Designing a nanobody against cardiac myosin-binding protein C

Our target is a fibronectin type-III domain of human cardiac myosin-binding protein C: EPTHLAVEDVSDTTVSLKWRPPERVGAGGLDGYSVEYCPEGCSEWVAALQGLTEHTSILVKDLPTGARLLFRVRAHNMAGPGAPVTTTEPVTVQEI

Our starting nanobody, numbered sequentially along the chain, is: EVQLVESGGGLVQAGGSLRLSCVASGIRDDDSVLAWYRQPPGNERDWVATIGRRKGHYADSVKGRFTVSRDNAKNTLYLQMNSLEPEDTATYYCWDFNRRIWGQGTLVTVSS

Here is the predicted structure of the unmutated complex.
């Protein structure tokens, strides 16, 4: 699983996230990362991007101001998705 | 291109009821997470309700009075508003969390 998932910056409509690669990747190597978010109180996760990113950061745009969201990141290899890391507190989409 | 179109707004007396609809044009998406927001005159846009596949979630100010539902066959999101109060006066917007798009809004005016 990825480590050190953190919110790097928040604006009125965006959230910037950063993480580190997993300590072990497995024999086939890393295919990329998936990022999802979930409104607080809702158990259904929504893709923040289509497919996978090779980067360890993402800027999620066009979010509703004031929304409270949880984010999670999974590393993917040829065996499929790994365990996610999830933000521990909801992120409020509002510039501080 | 997908568009969200709200309808059903209007003038209603306090204590009355109104049902809003939001129709998604274009591509159907049964797994969307959808929401209603509202913007009172001169104020910021506020969250009202969210619905995933079947379960609705509500702001405290509308719990027990409003019900969010969806009809995936018609690609339509609904908001049933009962026991309306003047404080419910606002432009109501439909929101799609997956596509991150807004509708154009429908005005609801609640008179005393």
């Amino acid at each position: 699983e990825p480590t050190h998932l953190a919110v790097e910056d928040v604006s009125d409509t965006t959230v910037s996230l950063k993480w580190r690669p997993p300590e072990r990747v497995g024999a086939g190597g890393l295919d990329g990362y998936s990022v999802e978010y979930c409104p607080e109180g809702c158990s259904e996760w929504v893709a923040a991007l289509q497919g996978l990113t090779e980067h360890t950061s993402i800027l999620v745009k066009d979010l509703p101001t004031g929304a409270r969201l949880l984010f999670r990141v999974r590393a993917h290899n040829m065996a499929g998705p790994g365990a996610p890391v999830t933000t521990t507190e909801p992120v409020t989409v509002q510039e501080i | 291109e997908v568009q969200l179109v709200e309808s059903g707004g209007g003038l209603v007396q306090a204590g009355g009821s109104l049902r809003l609809s939001c129709v998604a044009s274009g591509i159907r998406d049964d797994d969307s997470v959808l929401a209603w927001y509202r913007q009172p005159p001169g104020n910021e846009r506020d969250w009202v309700a969210t619905i995933g596949r079947r379960k609705g979630h509500y702001a405290d100010s509308v719990k027990g009075r409003f019900t969010v539902s969806r009809d995936n066959a018609k690609n339509t999101l609904y908001l049933q508003m009962n026991s309306l109060e003047p404080e419910d006066t606002a432009t109501y917007y439909c929101w799609d969390f997956n596509r991150r798009i807004w509708g154009q809004g429908t005005l609801v005016t609640v008179s005393s």

The structures and binding effects here are all model predictions, so experiments might tell a different story.

Round 1. We begin with three substitutions in the binder's CDR3: W95->D, F97->L and N98->Y. Between this variant and the starting design, the predicted better binder is the starting design, by far. There, W95 rests on target P64, F97 lies against target Y37, P39 and P64, and N98 meets target V46. The variant has no reliable placement. Losing two aromatic rings from a largely nonpolar patch is a plausible cause, though we cannot separate the three changes.

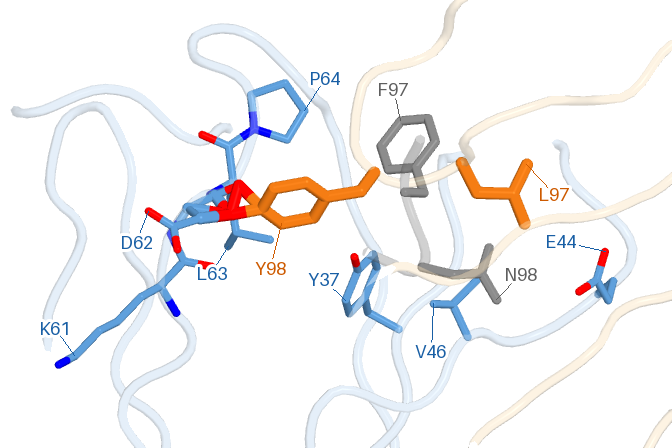
F97->L and N98->Y near target Y37, V46 and P64, with old side chains in gray, new ones in orange and target residues in blue. The close-ups each come from a single predicted structure, whose polar contacts are dashed; the text goes by what most predictions agree on, which may be fewer bonds.

Round 2. If we make G52->N alone, in CDR2, the binder is predicted to bind much less strongly. The glycine just grazes E44 in a target loop, and with asparagine no convincing complex forms. Perhaps there is little room here, or CDR2 needs glycine's backbone flexibility.

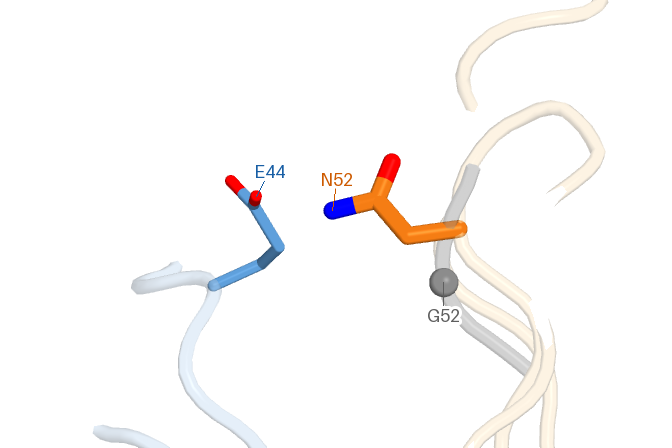
G52->N beside target E44.

Round 3. For the variant with V33->I, G52->H and R100->V, predicted binding deteriorates sharply. V33, in CDR1, normally touches target V46, while R100, in CDR3, hydrogen-bonds to the backbone of target K61 and leans on D62. The variant's position is uncertain. Valine cannot supply that side-chain hydrogen bond, but replacing G52 might be enough on its own.

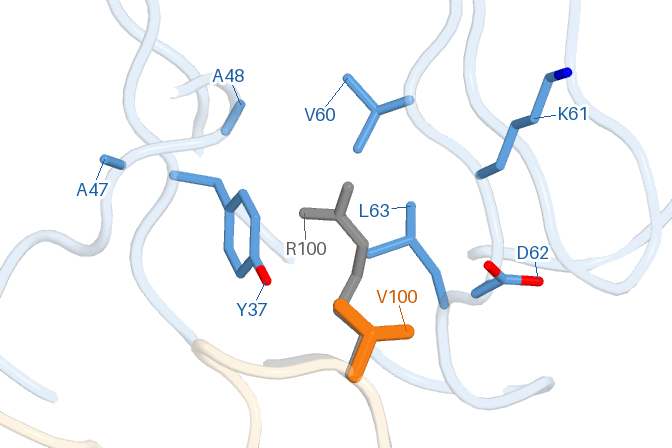
R100->V, laid onto the earlier design's pose, near target K61, D62 and L63.

Round 4. R53->E, in CDR2, yields a binder expected to grip the target about as firmly as the current lead, which is still the starting design and which we keep. Glutamate puts a negative charge near target E44, yet the backbone hydrogen bond to E44 survives. That suggests the main chain matters more here than the charge.

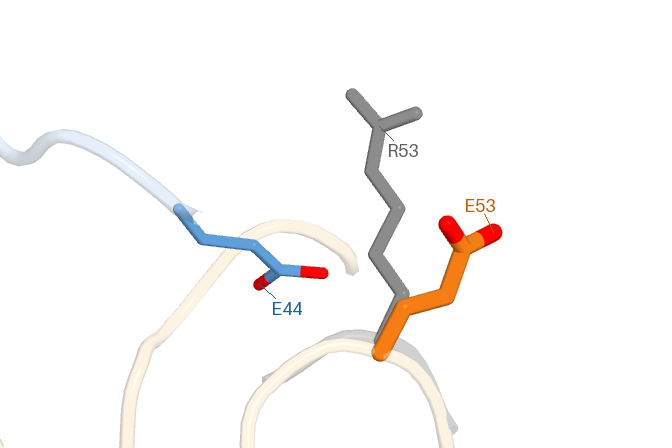
R53->E beside target E44.

Round 5. If we apply R53->K, F97->V and R100->K, predicted binding goes down steeply. No dependable pose emerges, even though both lysines preserve the positive charge. Valine is probably too small to span target Y37, P39 and P64 as F97 does, and lysine may not reproduce the hydrogen bonding of R100.

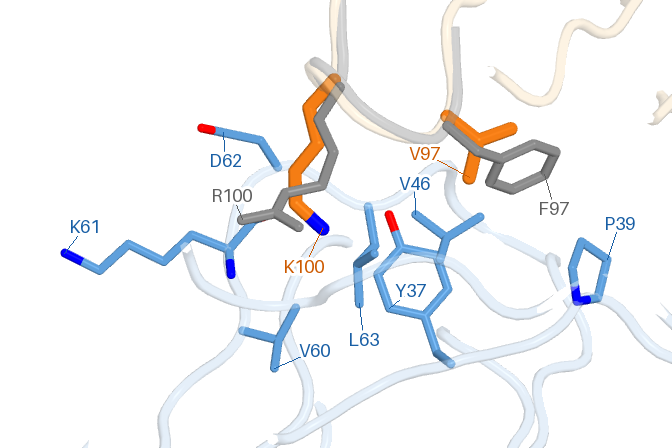
R100->K and F97->V, laid onto the earlier design's pose, near target Y37, P39, K61 and D62.

Round 6. Of the current lead and the R28->I variant, the predicted better binder is the variant, so we carry it forward. Neither side chain at this CDR1 position keeps in contact with the target, and binder R53 actually stops resting against target E44. The contacts do not explain the gain.

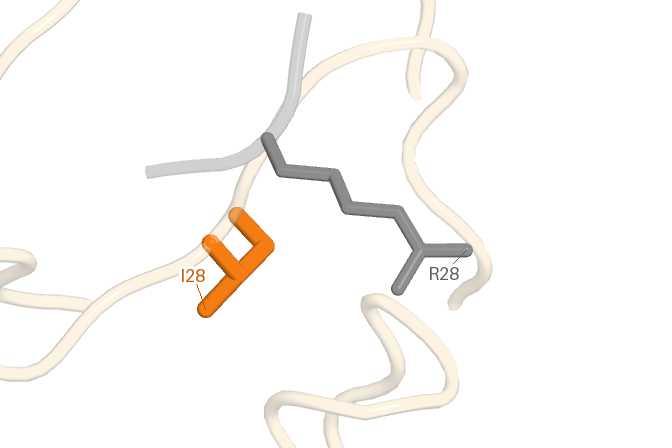
R28->I, with the old binder laid onto the new pose and no target residue close enough to draw.

Round 7. With D30->S, G52->S and H57->D, the binder is expected to bind less strongly than the current lead. Position 30 stays off the interface. S52 settles against target E44, but binder R53 loses its backbone hydrogen bond to that residue. Also in CDR2, H57 lies against target G41 and C42 and hydrogen-bonds to the G41 backbone, whereas aspartate hardly reaches either. Either loosening of the hold on this target loop could account for the decline.

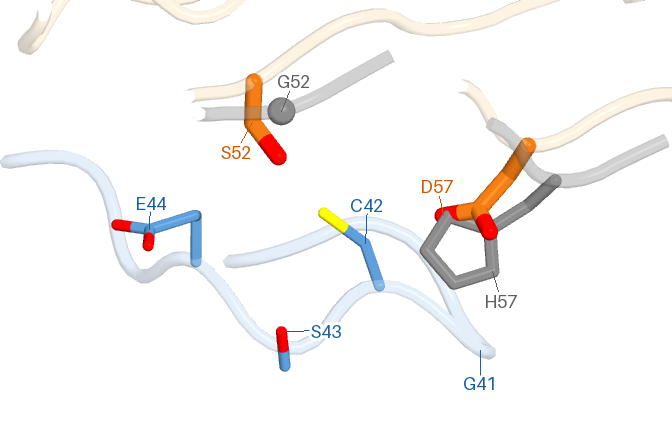
H57->D and G52->S beside target G41, C42 and E44.

Round 8. For the V33->F, G52->N and F97->L variant, binding probably deteriorates a great deal, and the model cannot place it with confidence. In the current lead, V33 and F97 both touch target P39, so reshaping them could spoil a shared fit. But G52->N is already damaging alone, which leaves their roles open.

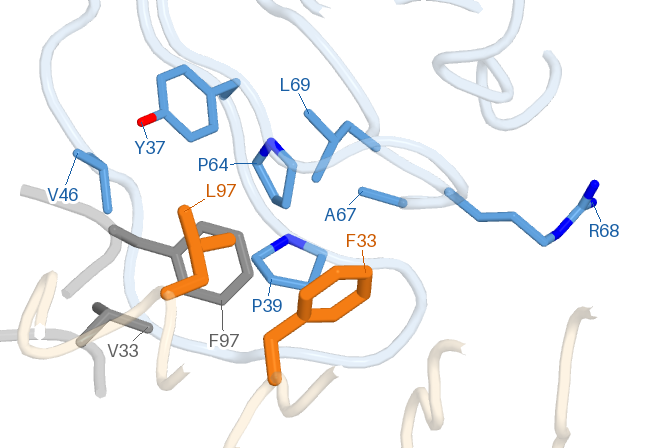
F97->L and V33->F near target Y37, P39, V46 and P64.

Round 9. F97->M yields a binder predicted to grip far less firmly than the current lead. Methionine keeps the backbone hydrogen bond to target Y37 and still touches Y37 and P39, but it trades P64 for V46. CDR2 rearranges too: binder T50 meets target C42, H57 moves its hydrogen bond from target G41 to E44, and R53 loses its own bond to E44. We can infer that a broad, rigid ring at 97 helps seat the whole binder.

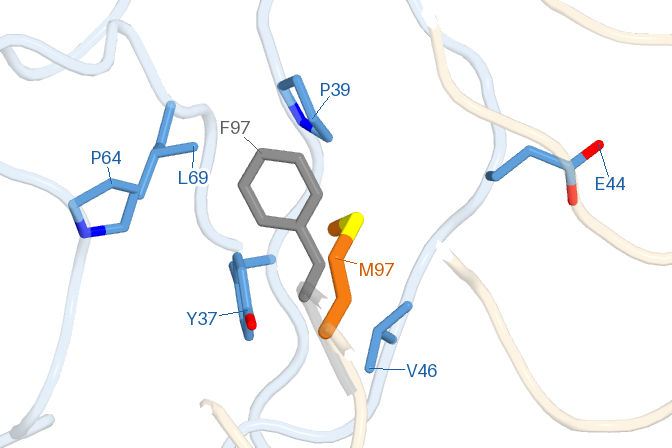
F97->M among target Y37, P39, V46 and P64.

Round 10. If we apply V33->I alone, predicted binding goes down. Isoleucine keeps valine's contacts with target P39 and V46 and also reaches E44. So an extra contact need not help, and here the added nonpolar bulk may crowd a charged neighbor.

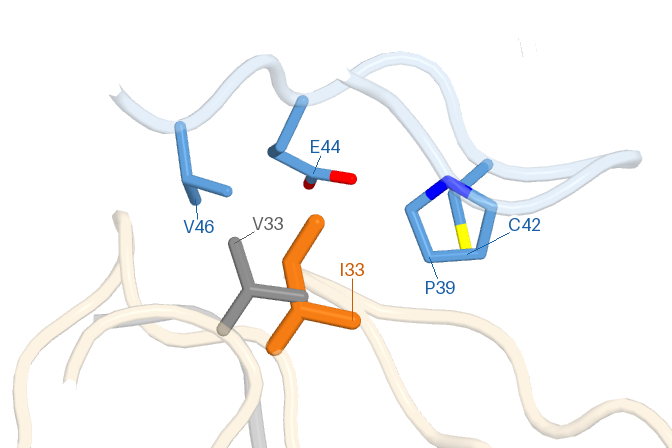
V33->I near target P39, E44 and V46.

Round 11. Of the current lead and a variant with T50->N, R53->S and F97->W, the variant is predicted to bind better, and it takes over. N50, in CDR2, gains contact with target C42. S53 keeps the backbone hydrogen bond to target E44 and adds a side-chain bond. W97 preserves what phenylalanine does and extends to L69 on a target strand. A larger ring plausibly suits this nonpolar surface, but any of the three could contribute.

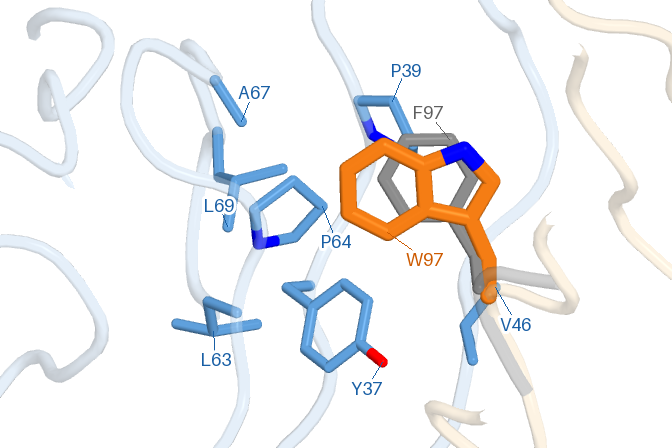
F97->W among target Y37, P39, P64 and L69.

Round 12. With N50->T, R54->T and H57->I, all in CDR2, the binder is expected to bind more strongly, and it becomes the current lead. Restoring T50 gives up that position's contact with target C42, and position 54 makes no lasting contact before or after. H57 by now touches only target G41, while isoleucine covers both G41 and C42. A nonpolar side chain may fit this small-residue stretch well, although its effect is not isolated.

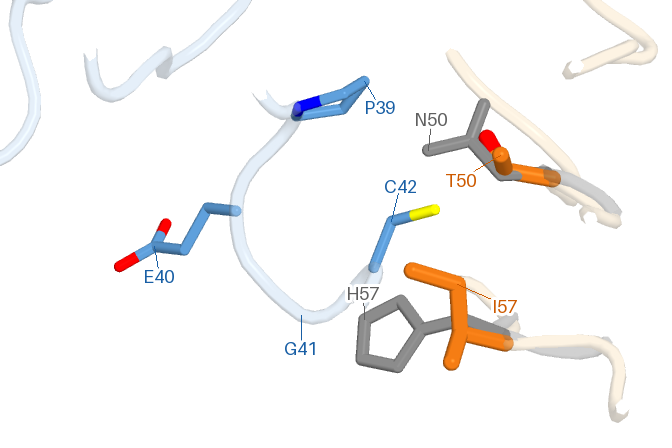
H57->I and N50->T near target G41 and C42.

Round 13. For the S53->K, I57->T and W97->I variant, predicted binding deteriorates severely, with no trustworthy pose. In the current lead, W97 spreads over target Y37, P39, P64, A67 and L69, a surface that isoleucine is unlikely to cover. The other two substitutions may also weaken the hold on target G41, C42 and E44.

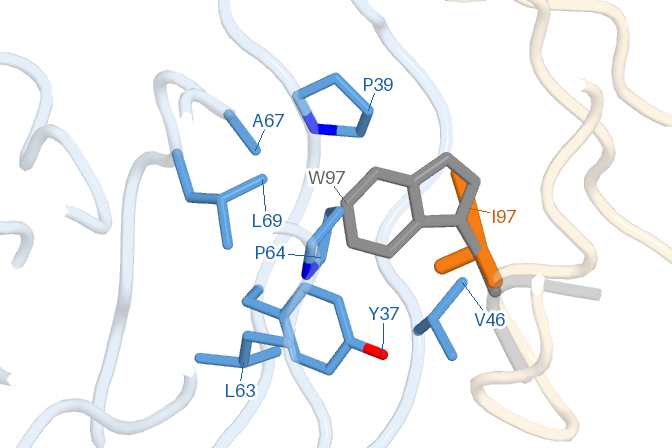
W97->I among target Y37, P39, P64, A67 and L69.

Round 14. G52->D, S53->G and W97->M yield a binder expected to grip much less firmly than the current lead. The arrangement of the complex is again uncertain. Aspartate would sit near the like-charged target E44, glycine removes serine's side-chain hydrogen bond, and methionine at 97 has already fared badly alone.

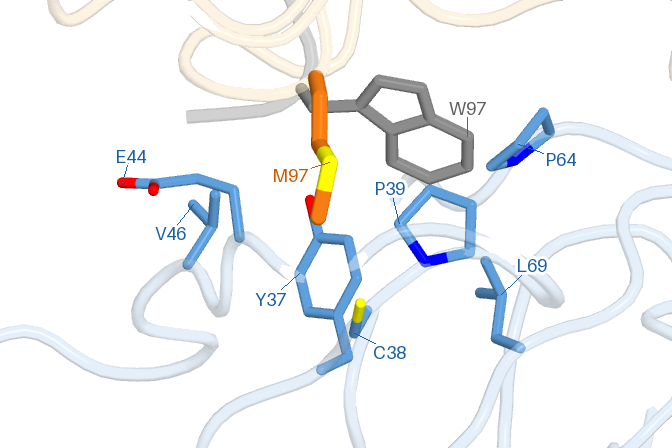
W97->M near target Y37, P39, P64 and L69.

Round 15. If we apply S32->N, S53->L and R100->Q, predicted binding drops a long way, and the variant finds no settled position. S32, in CDR1, only brushes target E44, and leucine cannot replace serine's side-chain bond to it. R100 seems to have most to lose: it now hydrogen-bonds to target Y37 and the backbones of A48 and K61, while lying along D62 and L63. Glutamine is shorter and uncharged.

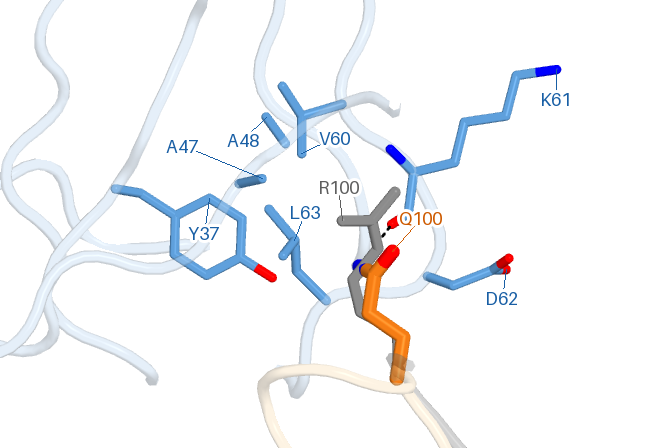
R100->Q near target Y37, A48, K61, D62 and L63.

Round 16. Of the current lead and the S53->R variant, neither is predicted to be the better binder, so serine stays. Arginine loses the side-chain hydrogen bond to target E44 but keeps the backbone one. This echoes round 4, and it suggests that serine is not the main source of the gain in round 11.

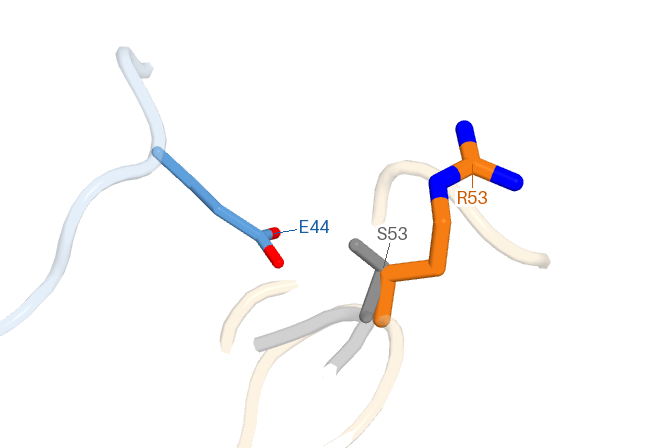
S53->R beside target E44.

Round 17. With S53->D, N98->Q and R100->N, the binder is expected to bind far less strongly, and no credible pose appears. Aspartate would face target E44, and glutamine lengthens the side chain that meets target V46. Since position 53 tolerates a negative charge in round 4, the loss of R100 is a likelier suspect, though unproven.

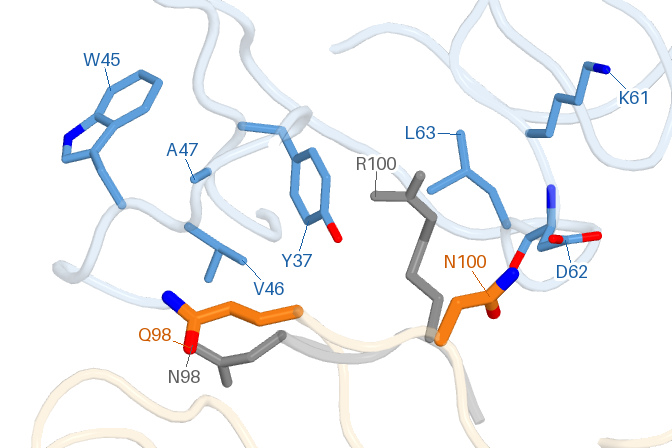
R100->N and N98->Q, laid onto the earlier design's pose, near target Y37, V46, K61 and D62.

The best design overall comes from round 12 and carries R28->I, R53->S, R54->T, H57->I and F97->W. It is predicted to bind far better than the starting nanobody, with a confidently modelled interface.

Its sequence is: EVQLVESGGGLVQAGGSLRLSCVASGIIDDDSVLAWYRQPPGNERDWVATIGSTKGIYADSVKGRFTVSRDNAKNTLYLQMNSLEPEDTATYYCWDWNRRIWGQGTLVTVSS

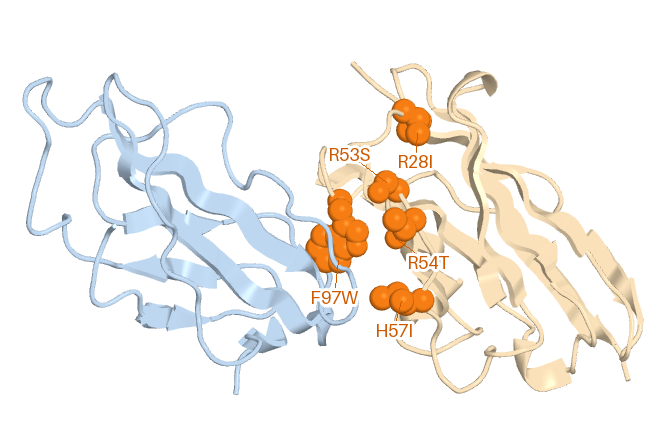
The whole final complex, with the target in pale blue, the binder in pale orange and side chains that differ from the start as orange spheres.

So what does this target want? The predictions favor a large aromatic at binder position 97, with tryptophan covering target Y37, P39, P64, A67 and L69. Around it, the binder's W95, W102 and framework Y37 gather on target P64, while V33 and N98 meet target V46. The predictions also favor arginine at 100, reaching target Y37, A48 and the K61 to L63 loop, although it is never changed alone.

In CDR2, the favored combination is glycine at 52, a backbone hydrogen bond from 53 to target E44, and isoleucine at 57 against target G41 and C42. Serine, arginine and glutamate all serve at 53. Away from the contacts, isoleucine is preferred to arginine at 28, for reasons we cannot see. The predictions argue against a nonaromatic residue at 97, replacing G52, extra bulk at 33 and, less certainly, giving up R100 or placing aspartate at 57.